# Nanobody substitutions against human FACT complex subunit SSRP1

Target, SSRP1: GPMAETLEFNDVYQEVKGSMNDGRLRLSRQGIIFKNSKTGKVDNIQAGELTEGIWRRVALGHGLKLLTKNGHVYKYDGFRESEFEKLSDFFKTHYRLELMEK

Starting nanobody (VHH), numbered sequentially along the chain: QVQLQESGGGLVQAGGSLRLSCAASGSGFASNWGGWYRQAPGKQRELLASISTGGKGYYADSVKDRFTISRDNAKNTVYLQINSLKPEDTAVYYCNSDRFSAEAEVIDYWGQGTQVTVSS

Predicted complex (target, then binder):
Amino acid sequence: GPMAETLEFNDVYQEVKGSMNDGRLRLSRQGIIFKNSKTGKVDNIQAGELTEGIWRRVALGHGLKLLTKNGHVYKYDGFRESEFEKLSDFFKTHYRLELMEK
Amino acid sequence: QVQLQESGGGLVQAGGSLRLSCAASGSGFASNWGGWYRQAPGKQRELLASISTGGKGYYADSVKDRFTISRDNAKNTVYLQINSLKPEDTAVYYCNSDRFSAEAEVIDYWGQGTQVTVSS
Repeated sequence: GPMAETLEFNDVYQEVKGSMNDGRLRLSRQGIIFKNSKTGKVDNIQAGELTEGIWRRVALGHGLKLLTKNGHVYKYDGFRESEFEKLSDFFKTHYRLELMEK
Repeated sequence: QVQLQESGGGLVQAGGSLRLSCAASGSGFASNWGGWYRQAPGKQRELLASISTGGKGYYADSVKDRFTISRDNAKNTVYLQINSLKPEDTAVYYCNSDRFSAEAEVIDYWGQGTQVTVSS
């Protein structure tokens, strides 16, 4: 508990079928939560469901493509290149996943 | 805990304007996002606008040209300016304050609402 670490990004986008949804993203030991800034809809990915993470260049900077055990894919865009190191460290530490640079 | 109280509602003619205020008490308000929702009888509550801790506003498409959200963290207050009001804007307007917990949860605080009634 006392050494819990989180990352929060207040200006990111969820990519769904080519649509870009403004929102905020929080990563914690328990998983990844996204709240849509226009609708208030909340999506939650449990840490144990993650199988793969891909870091790639996208139209609005860099993005995370996350795959889960049941085959769902989540895309979060709008990251700066400089944020890779902290995300990579977080995924390795808390999700036991190496982010794959593409 | 954060407690929220809305004010500024009332009866207004179509085409008019109102400024809604949401005063917060308790600690931590400036570290939370603010939001305004509305609910008309028989309808689901809908998000109208949200505002980041840094003051950036986001708007539902239905109101983006008529409504403006703002905040004054020194006064622990969030505002909603609602312009060019139409009878279909008649609803109870709720302010909201939210943050993420240390877990992957959203913690929401709600006011009790203020009635806005727009006559034709």

All structures and effects on binding described here are computational predictions, and none has been tested by experiment.

## CDR3 and the target's strands

The first trial, F100Q, scores far below the starting nanobody, which serves as the initial template. In CDR3, F100 rests against target E8, R24, R26, I33 and K35, where its ring can cover both the isoleucine and the hydrocarbon stretches of the charged side chains. The glutamine variant cannot be placed reliably on the target, plausibly because a flexible, polar side chain is a poor replacement for that ring.

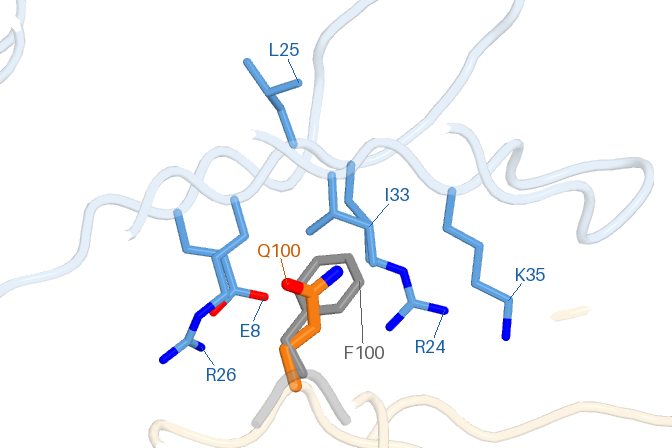
F100Q, laid onto the template's pose near target E8, R24, R26, I33 and K35, with the old side chain in gray, the new one in orange and target residues in blue. In every panel, a dashed line is a polar contact in that particular model; the text counts only contacts that most of the models share.

D108L is predicted to diminish binding sharply. D108, late in CDR3, forms a salt bridge with target K35 that leucine cannot make, and the variant yields no dependable model of the complex. Losing the charge pair is a likely cause.

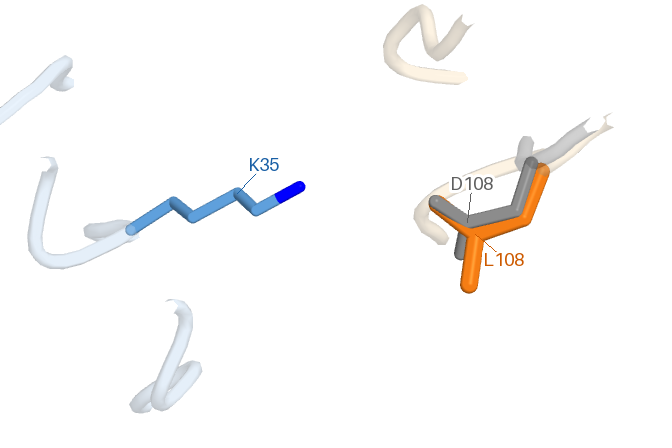
D108L beside target K35.

With S101Q, the design scores below the template, and its placement becomes uncertain. S101 in CDR3 hydrogen-bonds to target R26 through its backbone. Glutamine could in principle do the same, so the cost may come from fitting a longer side chain into the loop.

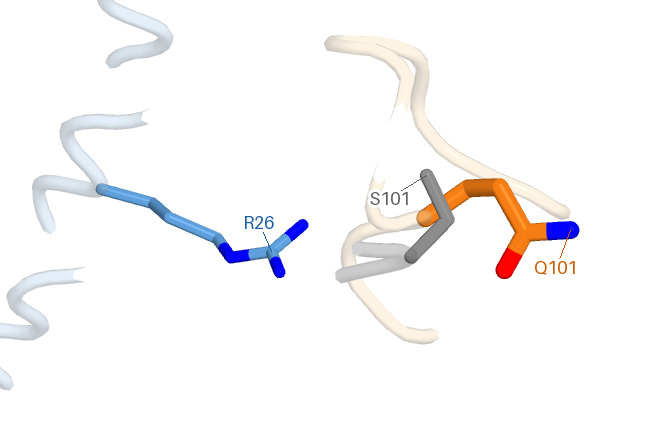
S101Q beside target R26.

D98V falls far below the template. Near the start of CDR3, D98 forms salt bridges with target R24 and K35. Valine is uncharged and has little reach, so it probably offers nothing in their place, although the modeled complex is too uncertain to show this.

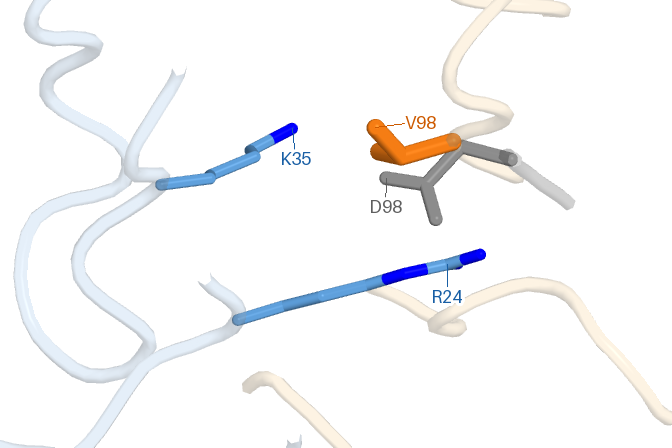
D98V with target R24 and K35.

A104Q is predicted to boost binding and becomes the template. A104 in CDR3 touches target I33 and hydrogen-bonds through its backbone to target N44. Glutamine retains these contacts, extends to target Q30 and G31, and adds a hydrogen bond to the G31 backbone. Elsewhere, binder Y58 gains a hydrogen bond to the backbone of target N10, while binder F100 loses contact with target E8. The longer side chain appears to use surface that alanine leaves uncovered.

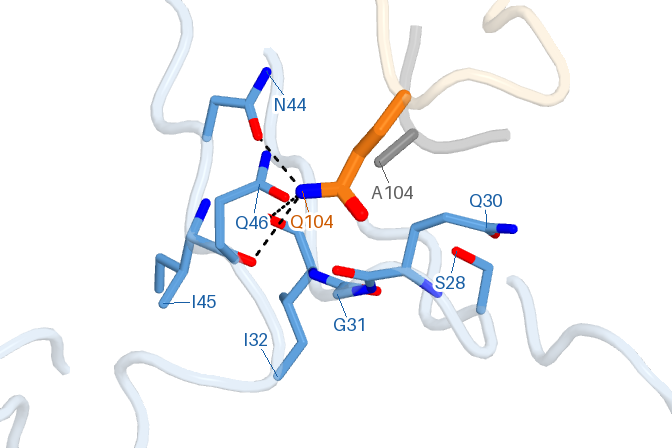
A104Q among target Q30, G31, I32, N44, I45 and Q46.

E105A scores below the new template. Glutamate and alanine at this CDR3 position both only graze target I33, so their direct contacts do not explain the result. The neighboring binder residue Q104 loses its contact with I33, which may indicate a small shift in the loop.

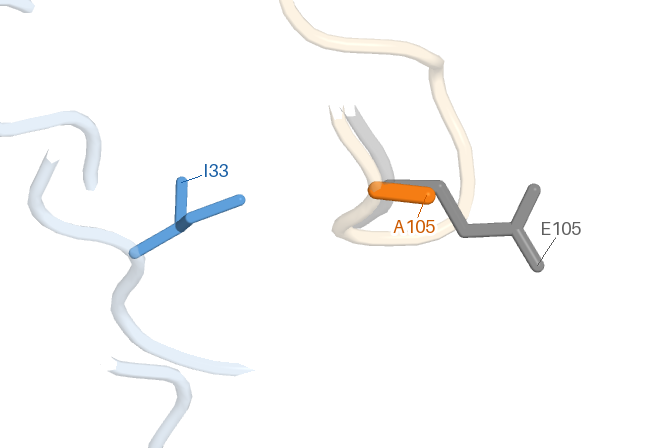
E105A near target I33.

Q104G is predicted to diminish binding greatly. The glutamine's contacts with target Q30, G31 and I33 and its hydrogen bonds give way to faint contact with target R26, S28 and I33. Binder F100 regains target E8 but loses K35, and binder Y58 loses its bond to target N10. Glycine removes the side chain and frees the backbone, and either change could unsettle the loop.

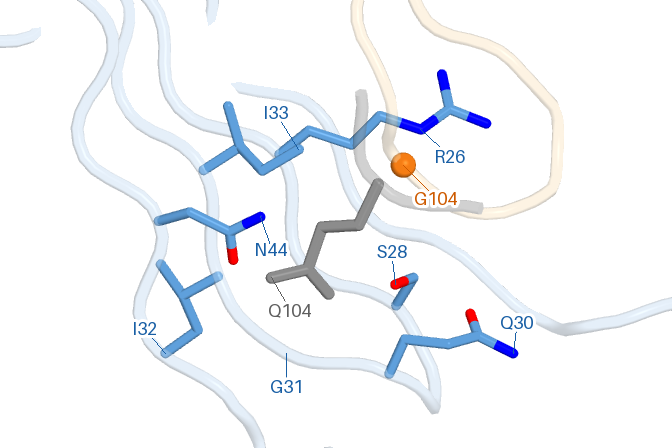
Q104G with target R26, S28, Q30, G31, I33 and N44.

## The surface around target R24 and K35

D98Y scores above the template and is carried forward alongside Q104. The aspartate's salt bridges with target R24 and K35 are replaced by tyrosine lying against the same residues. An aromatic ring can cover the long stems of arginine and lysine and interact favorably with their positive charges. This may explain why tyrosine more than compensates for the lost salt bridges when valine does not.

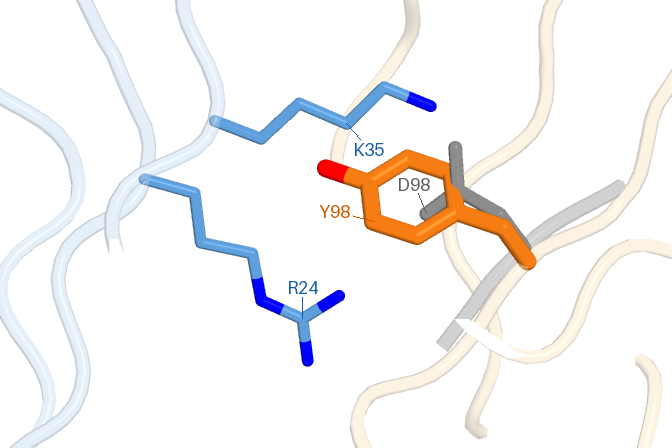
D98Y with target R24 and K35.

F100W scores far below this template. Here F100 contacts target R24, R26, I33 and K35, and its backbone hydrogen-bonds to R26. Tryptophan remains against R24, R26 and I33 but loses both K35 and the hydrogen bond. Aromatic character alone is evidently insufficient, and the larger ring may displace the backbone.

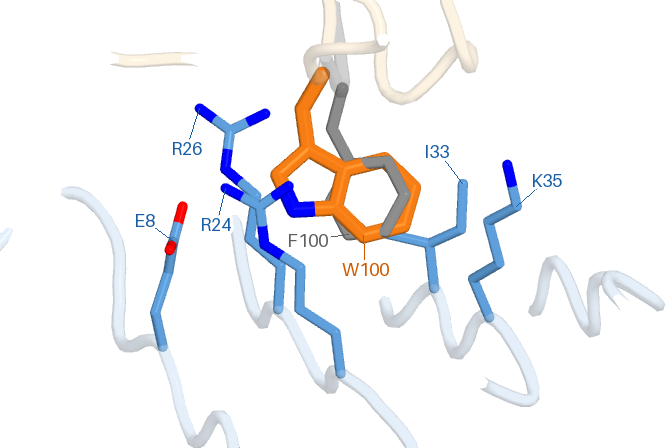
F100W among target E8, R24, R26, I33 and K35.

A large drop in predicted binding also follows F100L. Leucine keeps the backbone bond to target R26 and the contacts with R24, R26 and I33, but no longer reaches K35. The wider interface shifts as well: binder S31 gains a backbone hydrogen bond to target R24, and binder W33 gains contacts with target N10 and S37. Meanwhile, binder K56 loses its salt bridge with target D11, and binder Y58 and Q104 lose their bonds to the backbones of target N10 and I32, respectively. A smaller, branched side chain seems unable to seat the loop as phenylalanine does.

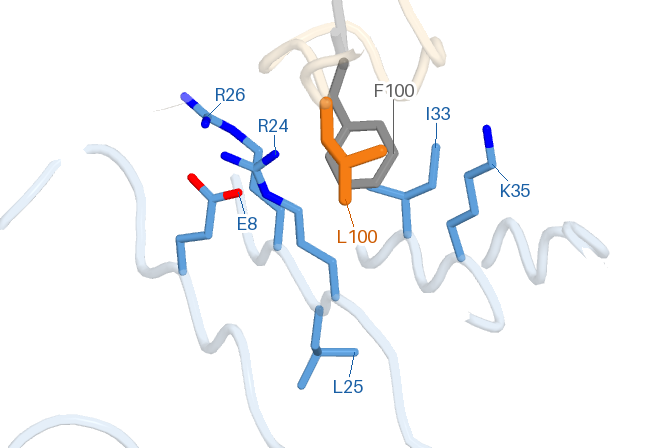
F100L among target E8, R24, R26, I33 and K35.

Y98Q is predicted to diminish binding severely, and no reliable complex emerges. Glutamine has neither the ring that Y98 lays against target R24 and K35 nor the charge with which the original aspartate engages them. A neutral polar side chain appears inadequate here.

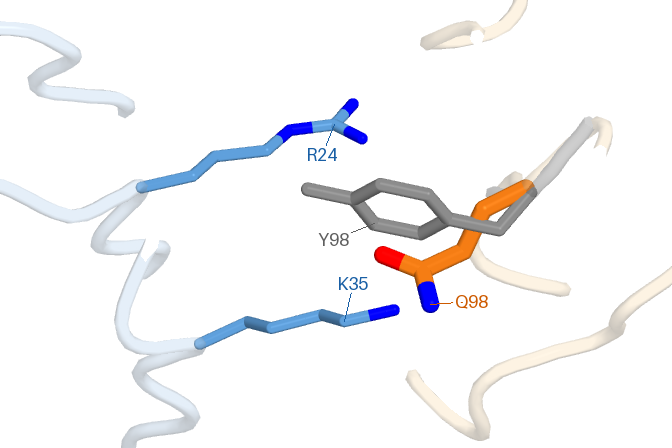
Y98Q, laid onto the template's pose, with target R24 and K35.

Y98E likewise scores far below the template and leaves the binding position unresolved. It gives up the ring contacts with target R24 and K35 while restoring a negative charge. Because aspartate supports a well-defined complex and glutamate does not, the geometry of the acid probably matters, with the extra methylene perhaps misplacing the carboxylate.

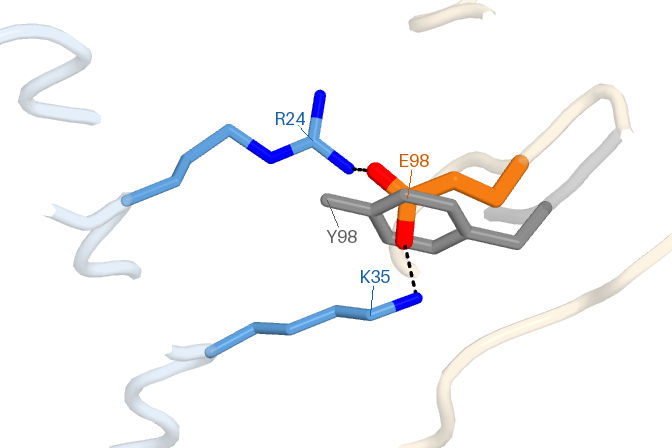
Y98E with target R24 and K35.

## CDR2 and CDR3 across the interface

S50P scores about level with the template, which is kept. S50 in CDR2 hydrogen-bonds to the backbone of target S37 in the starting model but only brushes that residue in the current one. Proline makes closer contact with S37, while binder Q104 loses a contact with target I32. The serine hydroxyl therefore seems dispensable in this template.

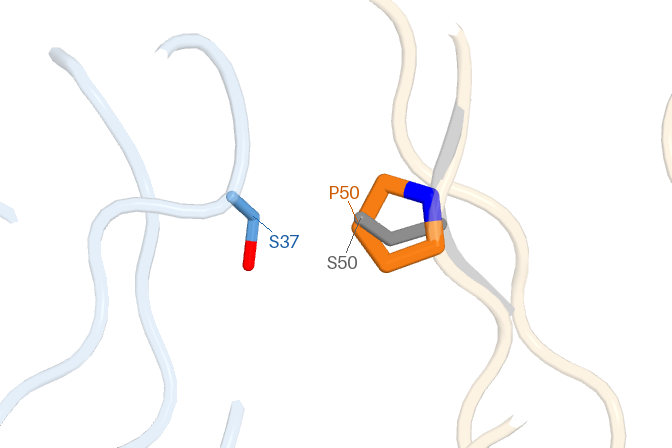
S50P beside target S37.

For S101H, the prediction is greatly diminished binding, even though histidine preserves the backbone hydrogen bond to target R26. Binder Y98 loses contact with target R24 and binder Q104 with target I32, while framework L47 gains contact with target S37. Together with S101Q, this suggests that larger side chains at position 101 disturb how the rest of CDR3 sits.

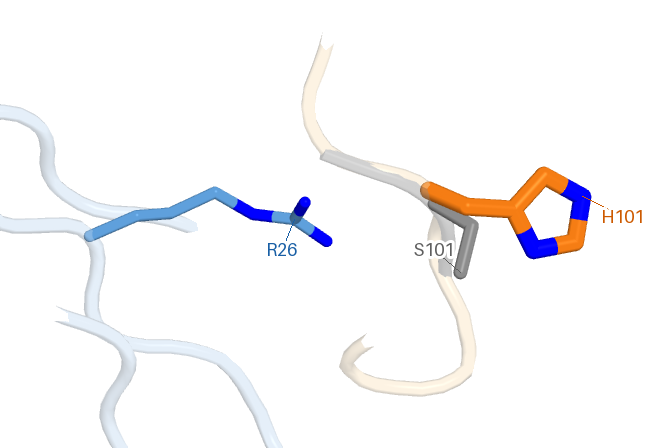
S101H beside target R26.

Y59F leaves predicted binding essentially unchanged and is not adopted. Both rings at this CDR2 position lie at the fringe of the interface, with only slight contact to target K38. Framework L47 again gains contact with target S37, without evident benefit. The tyrosine hydroxyl appears to contribute little.

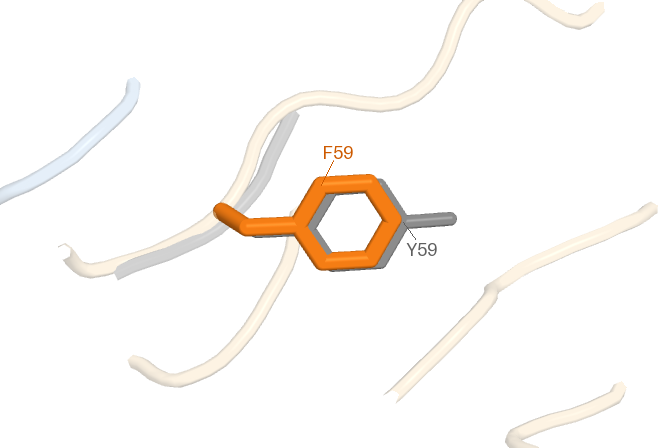
Y59F, with no target residue close enough to be drawn.

F100M scores far below the template and cannot be positioned with confidence. Methionine is hydrophobic and similar in volume to phenylalanine, but it lacks the rigid, flat face that F100 presents to target R24, R26, I33 and K35. Along with the glutamine, tryptophan and leucine results, this points to a need for a particular shape.

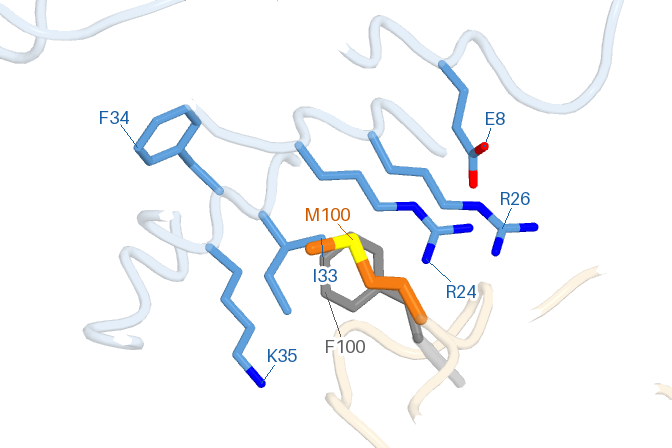
F100M among target E8, R24, R26, I33 and K35.

Q104L is predicted to boost binding and becomes the template. In the preceding template, Q104 contacts target Q30, G31 and I32 and hydrogen-bonds to N44 and to the backbones of G31, I32 and I45. Leucine gives up the side-chain hydrogen bonds, keeps the backbone bond to N44, and fits against Q30, G31, N44 and Q46. Since glycine, alanine and glutamine all fare worse in their comparisons, filling this space seems more important than hydrogen bonding within it. Leucine may also avoid the cost of stripping water from an amide.

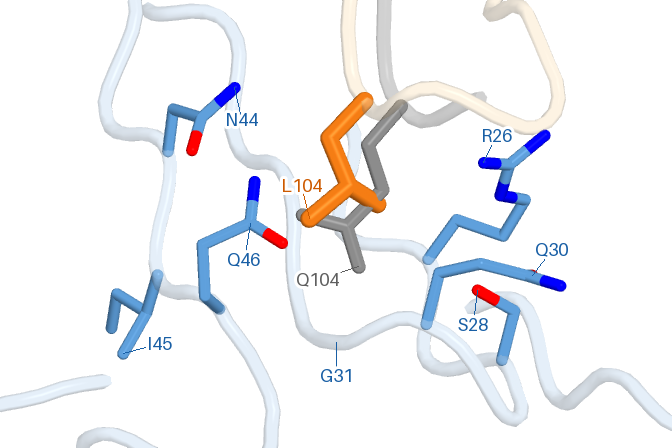
Q104L among target Q30, G31, N44, I45 and Q46.

Y58N scores below the template and is not retained. Y58 in CDR2 hydrogen-bonds to target D11 and the N10 backbone while resting against D22 and S37. The shorter asparagine keeps only S37, to which it forms a hydrogen bond. Binder K56 switches its salt bridge from target D11 to D22, and binder W33 gains a hydrogen bond to target N10. These adjustments apparently do not make up for the tyrosine's reach and ring surface.

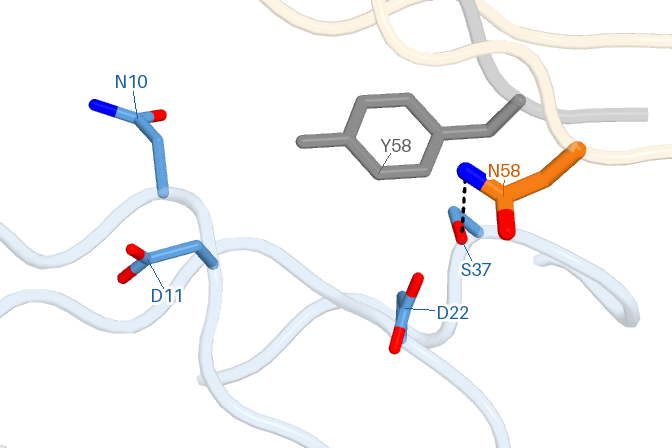
Y58N with target N10, D11, D22 and S37.

## The resulting complex

The best design is D98Y+A104L, with the leucine reached by way of glutamine. It scores far above the starting nanobody, and its interface is modeled with confidence.

Final nanobody: QVQLQESGGGLVQAGGSLRLSCAASGSGFASNWGGWYRQAPGKQRELLASISTGGKGYYADSVKDRFTISRDNAKNTVYLQINSLKPEDTAVYYCNSYRFSAELEVIDYWGQGTQVTVSS

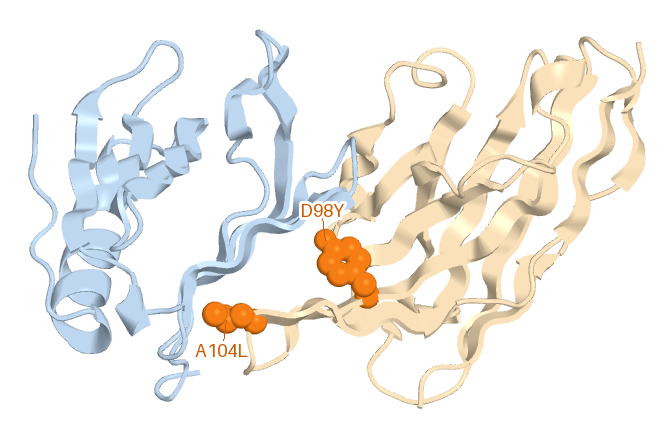
The whole final complex, with the target in pale blue, the binder in pale orange and the side chains that differ from the start as orange spheres.

## What SSRP1 wants from a binder

The predictions favor a CDR3 that covers the strand surface formed by target R24, R26, I33 and K35 with well-fitted aromatic rings. Binder position 100 calls for phenylalanine, as glutamine, leucine, methionine and tryptophan all score far below it. At position 98, tyrosine is preferred over aspartate, while valine, glutamine and glutamate should be avoided. Although this patch is basic, negative charge at 98 is neither necessary nor sufficient.

Further along CDR3, the models favor a small serine at 101, with its backbone bonded to target R26, over glutamine or histidine. Position 104 benefits from a side chain that fills the space by target Q30, G31, N44 and Q46. Leucine is the best of those tried, and glycine is very costly. E105 and D108 are worth keeping, though the role of E105 is unexplained and the D108 salt bridge to target K35 is not evident in the final model.

In CDR2, the predictions favor tyrosine over asparagine at 58, where it spans target N10, D11, D22 and S37. S50P and Y59F make little difference. The remaining modeled contacts, none probed by substitution, pair binder K56 with target D11, D61 with K38, W33 with N10 and R24, L47 with K38 and T39, and V106 with V42. Above all, the predictions favor preserving the shape of CDR3, with F100 and S101 intact, an aromatic ring at 98 and a nonpolar side chain of leucine's size at 104.